Designing a minibinder against a TfoX C-terminal domain

The target is a TfoX C-terminal domain-containing protein from a Bacteroidales bacterium, and the sequence used may be just one domain of it.

Target sequence: MEDDLTEVLNIGKETARKLNEVGIDSFETLVHLGTEQVFKKLKSKDPNTCINLLYSVEGAIEGIKWNQISKERKLELTEFFRNNS

The binder is a helical miniprotein of 92 residues.

Starting sequence: SRFLRALLRQAISFAEELAEILRAGGSLSPREQRRIVEALRESVVDAFAILFKAPGLSRAEKQVYRRTLSQQVAILNKRLRELAAEEERERQ

The two are predicted to dock like this:
């Protein structure tokens, strides 16, 4: 379980553990739900879930380093974070 | 192969949905377009889930398939976000 998600770019052991705790244990499930829905699940479990985790999930889903997410997408995610914190 | 059969099944499902919308005889609304793109995303994810469970898949092959799935879904998700914004504007 840990090894499956930890092989995904931007997902370390701690992030994989948090995803497993909300029932996300495969890359296919992560991709199917999408960034916003995954974040909502994480936030509902841990109210202190931060914007950096939101970016990490997006990068993992897109298959790019989280600091390479487009400016447009980062703006969308920042607005999403404000509306759901 | 299992991958090809999964892709064919999903292509048929997508074509059936698109044909139904086109048979209605109008231009596609943002809502209808979103429905099509959502169906395509579901089909792509389902096909790769089948492929990923294939026996004998190497670690390298798994990584290639993950990246391919990510790239395809990223394109579809971007389109879905655009269509959702268009739907919201139309409701106002």
């Amino acid at each position: 379980m840990e090894d499956d998600l930890t092989e995904v770019l931007n997902i370390g052991k701690e992030t994989a553990r948090k995803l497993n705790e909300v029932g996300i244990d495969s890359f296919e499930t992560l991709v199917h739900l999408g960034t916003e829905q995954v974040f909502k699940k994480l936030k509902s479990k841990d109210p202190n879930t931060c914007i950096n985790l939101l970016y990490s999930v997006e990068g993992a889903i897109e298959g790019i380093k989280w600091n390479q997410i487009s400016k447009e997408r980062k703006l969308e995610l920042t607005e999403f974070f404000r509306n759901n914190s | 192969s299992r991958f090809l059969r999964a892709l064919l099944r999903q292509a048929i499902s997508f074509a059936e949905e698109l044909a139904e919308i086109l048979r209605a005889g109008g231009s596609l609304s943002p809502r209808e377009q979103r429905r099509i793109v959502e169906a395509l995303r579901e089909s792509v994810v389902d096909a790769f889930a089948i492929l990923f469970k294939a026996p004998g898949l190497s670690r390298a092959e798994k990584q290639v398939y993950r990246r391919t799935l990510s790239q395809q879904v990223a394109i579809l998700n971007k389109r879905l976000r655009e269509l959702a914004a268009e739907e919201e504007r139309e409701r106002q």

The site on the target is mostly helical. It includes the hydrophobic Val8, Phe27, Val31, Ala60 and Ile61, the acidic Asp4, Glu7, Glu28, Glu62 and Glu76, and His32, Gly63 and Arg73.

All structures and binding effects here are computed, not measured, and may be mistaken. Each candidate is compared with the parent sequence, the best design up to that point, and every replacement is in the binder. The first parent is the starting sequence, which the modelling cannot place reliably on the target.

1. A49Y+R67F+A74L+K78R enlarges two alanines, trades an arginine for an aromatic ring and swaps one basic residue for another. Position 49 is in the binder's second helix and the rest are in its third, all without known partners. The candidate ranks worse. Its placement is also uncertain, and no single replacement can be blamed.

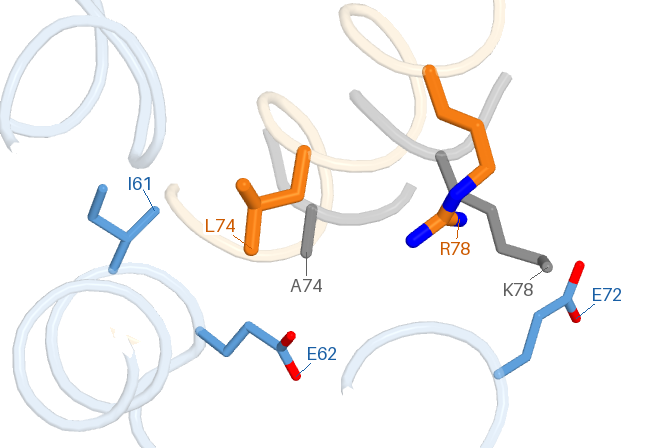
A74L and K78R near target Ile61, Glu62 and Glu72, with old side chains in gray, new ones in orange and target residues in blue. Here and below, any dashes link polar atoms that lie close in one sampled model; the discussion ignores those that don't recur across predictions.

2. S70K puts a long, positive side chain in the third helix, where the small Ser70 has no established contact. It is predicted to impair binding. Lysine might seem suited to so acidic a site, but no dependable binding mode emerges.

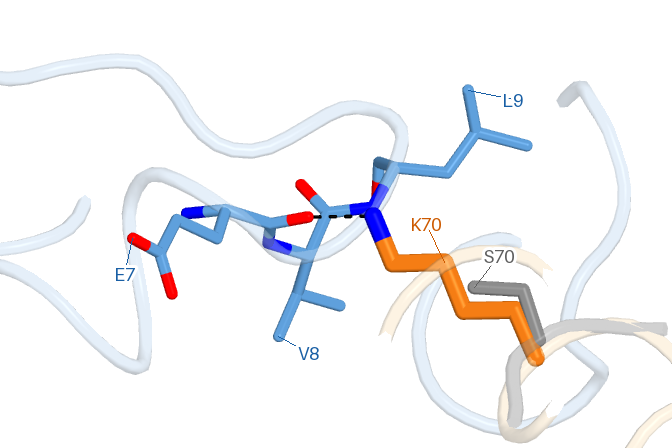
S70K, with the old binder laid onto the new pose, near target Glu7, Val8 and Leu9.

3. I75A trims a branched hydrophobic residue of the third helix, again with no known partner. The ranking stays about level. The complex remains unresolved, and the parent keeps Ile75.

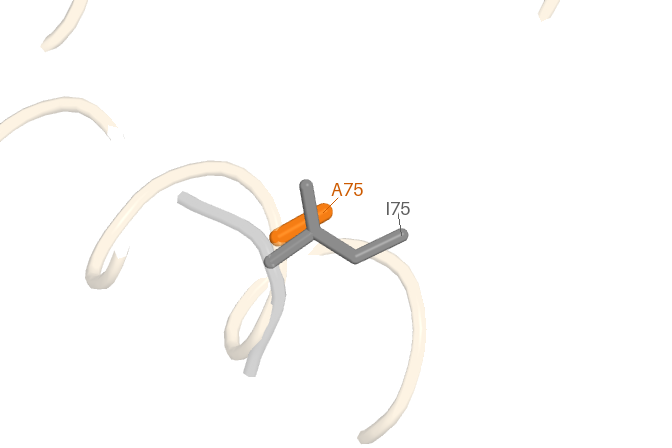
I75A, with no target residue close enough to draw.

4. E42M+V45L+S70K+R81N adds hydrophobic bulk to the second helix, while the third gains a lysine and loses an arginine. None of the old residues has a defined contact. This combination ranks worse and still does not dock convincingly. Since S70K is unfavorable alone, we learn little about its companions.

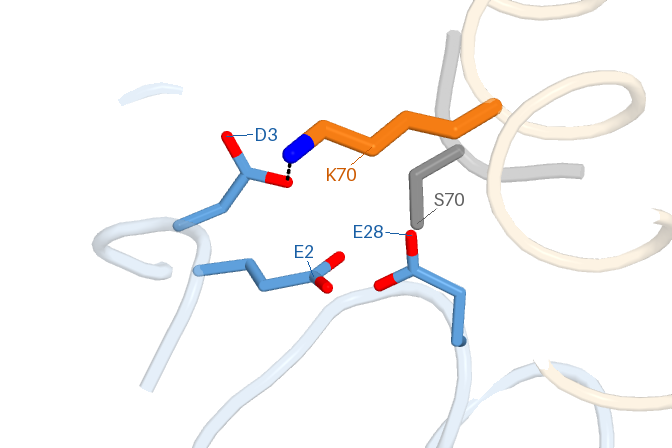
S70K, with the old binder laid onto the new pose, near target Glu2, Asp3 and Glu28.

5. K78R is now tested alone, keeping the positive charge of Lys78, whose surroundings in the complex are unknown. Predicted binding is essentially unchanged. Arg78 makes no lasting contact with the target, which may be why the swap matters so little, and it is not kept.

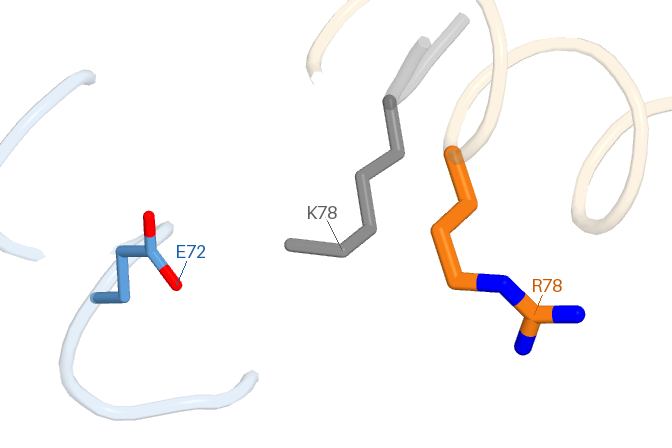
K78R near target Glu72.

6. E42T+F52R+V73W+R81N removes two charges, turns an aromatic residue of the second helix into a basic one and puts a large ring in the third. The old residues have no assignable partners. Together the replacements are predicted to impair binding, and without a trustworthy complex the cause stays open.

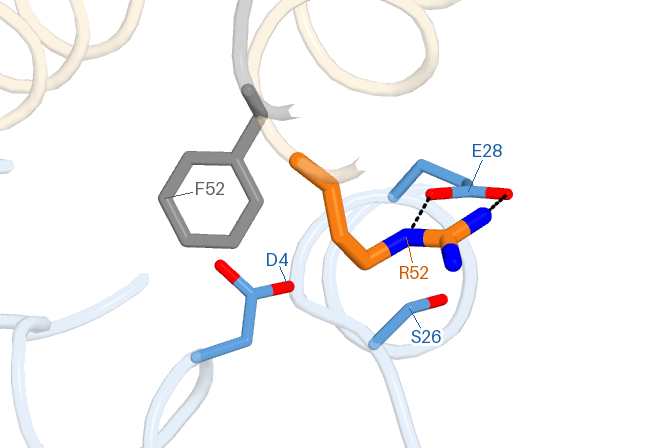
F52R, with the old binder laid onto the new pose, near target Asp4, Ser26 and Glu28.

7. S70M replaces the still unplaced Ser70 with a flexible, nonpolar chain. The result ranks worse than the parent. The binder finds no definite position, so greasy length alone appears insufficient here.

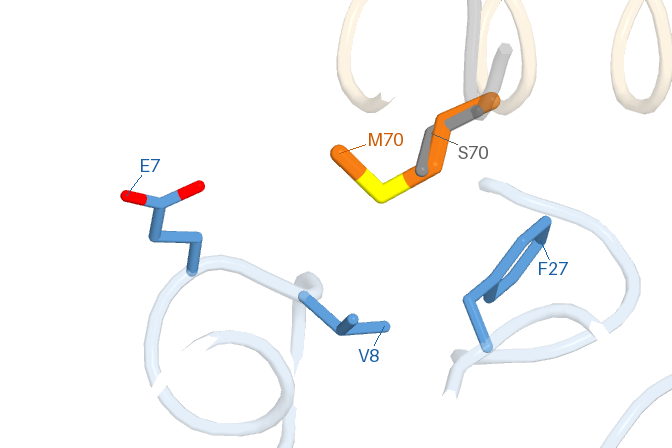
S70M, with the old binder laid onto the new pose, near target Glu7, Val8 and Phe27.

8. R41G+A49V+R66K+R81Q replaces three arginines across the second and third helices and enlarges Ala49, all residues with undetermined contacts. The candidate ranks worse. Glycine can destabilize a helix, and losing positive charge could hurt at an acidic site, but neither idea is tested separately.

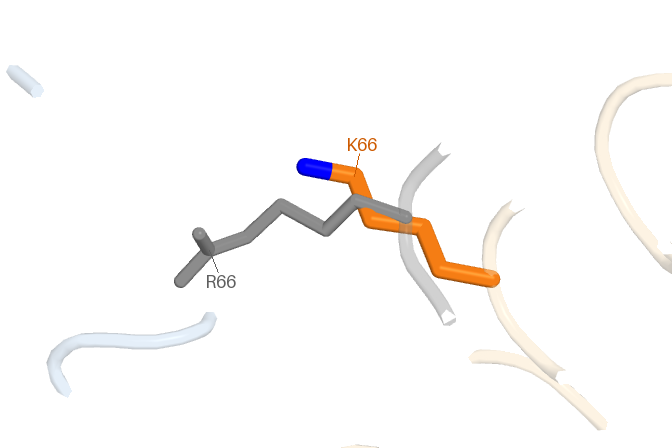
R66K, with the old binder laid onto the new pose and no target residue close enough to draw.

9. S70N offers a short amide in place of the hydroxyl of Ser70, which has no known partner. Binding is predicted to be impaired. Asparagine can donate and accept hydrogen bonds, yet the placement stays doubtful.

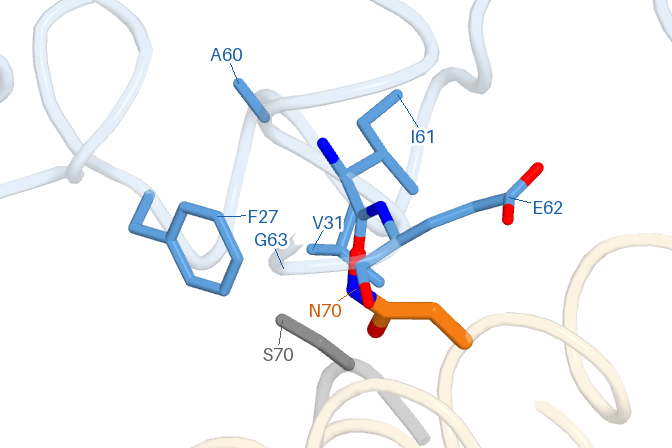
S70N near target Phe27, Val31, Ala60, Ile61, Glu62 and Gly63.

10. R66E reverses a charge in the third helix, where the contacts of Arg66 are undefined. It ranks worse. Repulsion from the target's carboxylates is a plausible reason, although the model is too uncertain to show it.

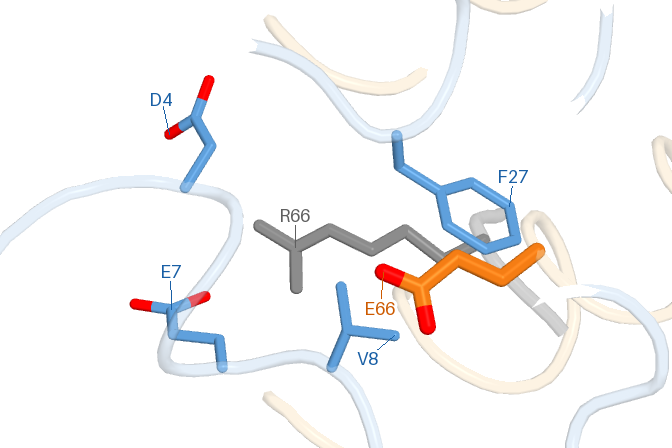
R66E near target Asp4, Glu7, Val8 and Phe27.

11. S70Q exchanges the same unassigned serine for an amide one methylene longer than asparagine. This candidate ranks better and becomes the parent sequence. The binder now has a well-defined position, with Gln70 lying against target Phe27, Glu62 and Gly63 and forming a hydrogen bond to the backbone of Ala60. The position seems to need both reach and a neutral polar tip: serine and asparagine are shorter, methionine cannot donate the bond, and lysine would bring a charge next to a hydrophobic ring.

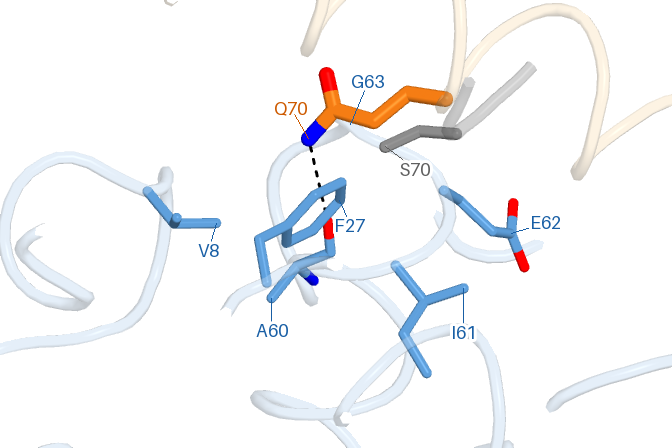
S70Q near target Val8, Phe27, Ala60, Ile61, Glu62 and Gly63.

12. V45L+R59Y+K62L+V73W enlarges two valines and removes two positive charges. In the parent, Val45 of the second helix rests on target His32. In the third helix, Arg59 forms a salt bridge with target Glu7, Lys62 grazes Met1 and Asp3, and Val73 sits against Val31. The candidate ranks far worse, and the defined binding mode disappears. Crowding at the valine positions or loss of the salt bridge could each be responsible.

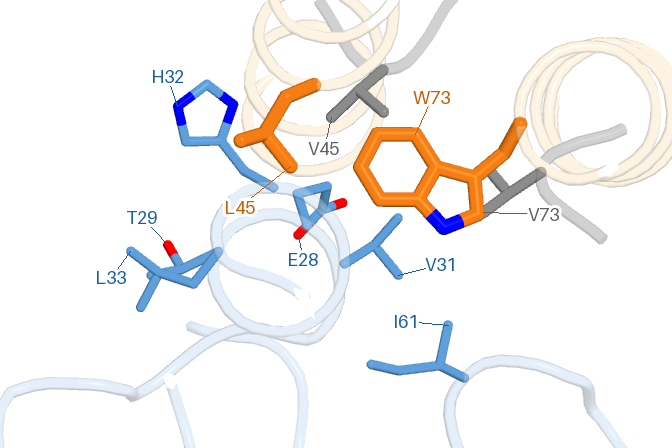
V73W and V45L near target Glu28, Thr29, Val31, His32, Leu33 and Ile61.

13. F52H puts a smaller, polar ring in the second helix, where Phe52 leans on target Glu28. It is predicted to improve binding and is carried forward. His52 only brushes target Glu2 and Glu28, but binder Phe48 now settles against Phe27, Glu28 and Val31. Meanwhile binder Arg66 leaves Val8 and binder Leu69 leaves Phe27. Histidine probably suits the acidic surroundings better, and may let the helix shift so that Phe48 reaches the hydrophobic patch.

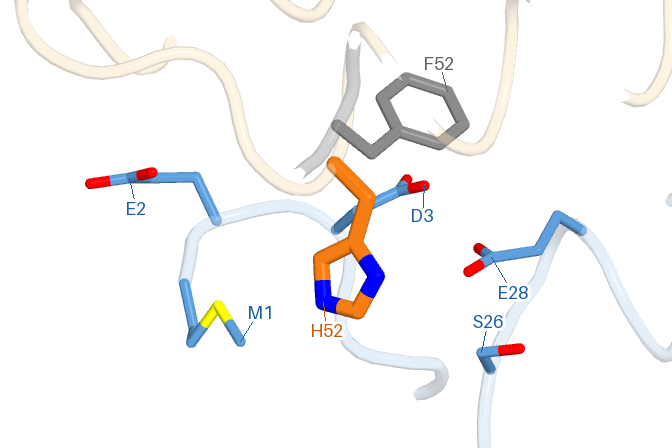
F52H near target Met1, Glu2, Asp3, Ser26 and Glu28.

14. A49G removes the methyl group with which Ala49, in the second helix, presses on target Glu28. The candidate ranks better and is the next parent. Gly49 touches Glu28 only lightly, and binder Asp46 now lies close to that glutamate despite their like charges. Making room for Glu28 may outweigh both this repulsion and glycine's poor helix propensity. The larger tyrosine and valine in candidates 1 and 8 fit that reading, though neither was tested alone.

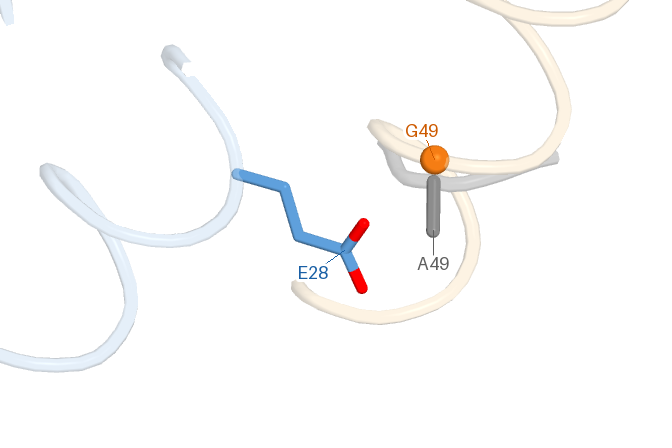
A49G near target Glu28.

15. R67L replaces a third-helix arginine that has no persistent target contact with a hydrophobic residue. A large impairment of binding is predicted, and the parent stands. Leu67 meets target Gly63, but contacts along the second helix rearrange. Binder Arg41 loses its hydrogen bonds to the backbone of target Val31 and His32 and merely rests on Val31. Binder Val45 moves from His32 to Glu28, and binder Glu42 forms a hydrogen bond with His32. The lost backbone bonds may account for the drop.

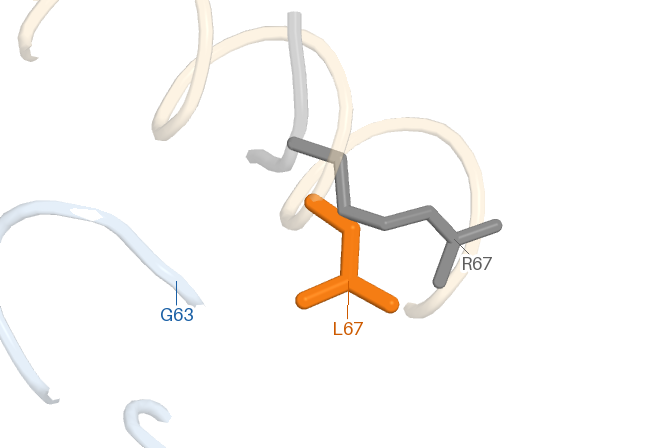
R67L near target Gly63.

16. S43R+D46S+R67L+E82K combines that leucine with replacements that make the binder more positive. Asp46 is the second-helix residue close to target Glu28, while Ser43 in the same helix and Arg67 and Glu82 in the third have no regular partners. This candidate ranks better, and all four replacements are kept. Ser46 just skims Glu28, Leu67 again meets Gly63, and Arg43 and Lys82 make no sustained contact. Binder Arg41 keeps its backbone hydrogen bonds this time. Relief of the repulsion at Glu28 and a better overall charge match are plausible reasons, but no one replacement can be credited. Candidate 15 shows how much the outcome with Leu67 depends on context.

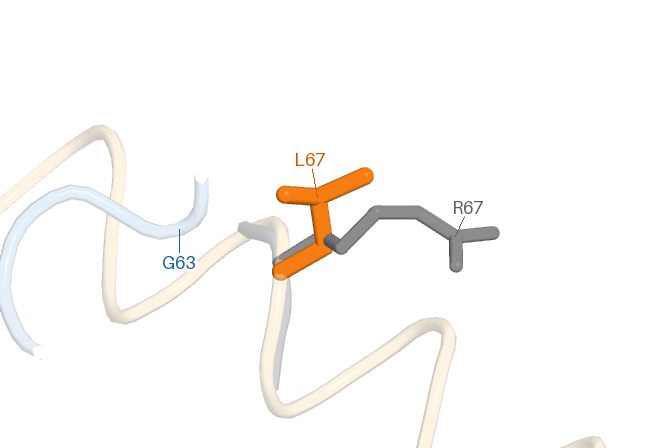
R67L, as part of candidate 16, near target Gly63.

Candidate 16 is the best design overall. It carries S43R+D46S+A49G+F52H+R67L+S70Q+E82K, ranks far better than the start and has a confidently predicted interface.

Final sequence: SRFLRALLRQAISFAEELAEILRAGGSLSPREQRRIVEALRERVVSAFGILHKAPGLSRAEKQVYRLTLQQQVAILNKRLRKLAAEEERERQ

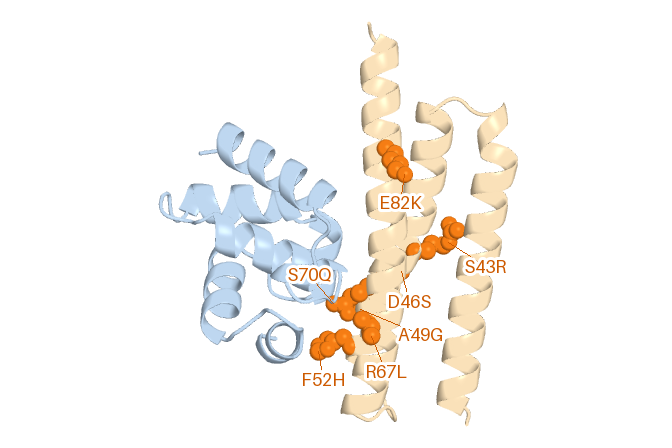
The whole final complex, with the target in pale blue, the binder in pale orange and side chains that differ from the start as orange spheres.

For this target, the predictions favor a binder that covers the Phe27 and Val31 patch and forms hydrogen bonds to the nearby backbone. Binder position 70 has the clearest preference, for a glutamine that lies against Phe27 and Gly63 and reaches the backbone of Ala60. The binder's aromatic Phe48 covers Phe27, Glu28 and Val31, while its compact Val45 and Val73 fit against His32 and Val31 respectively.

Binder arginines supply further polar contacts, although their individual worth is mostly untested. Arg41 bonds to the backbone of target Val31 and His32, and Arg66 pairs with Glu7 while touching Phe27. Arg81 pairs with Glu76, despite lying against the target's like-charged Arg73.

Around target Glu28, the models favor small or polar binder residues: glycine at 49, whose backbone forms a hydrogen bond to the glutamate, histidine at 52, which finally rests on target Asp4, and possibly serine at 46. They argue against lysine, methionine or asparagine at 70, glutamate at 66, and leucine at 67 introduced alone. Less certainly, they discourage bulk at 45, 49 and 73 and an acidic side chain facing Glu28.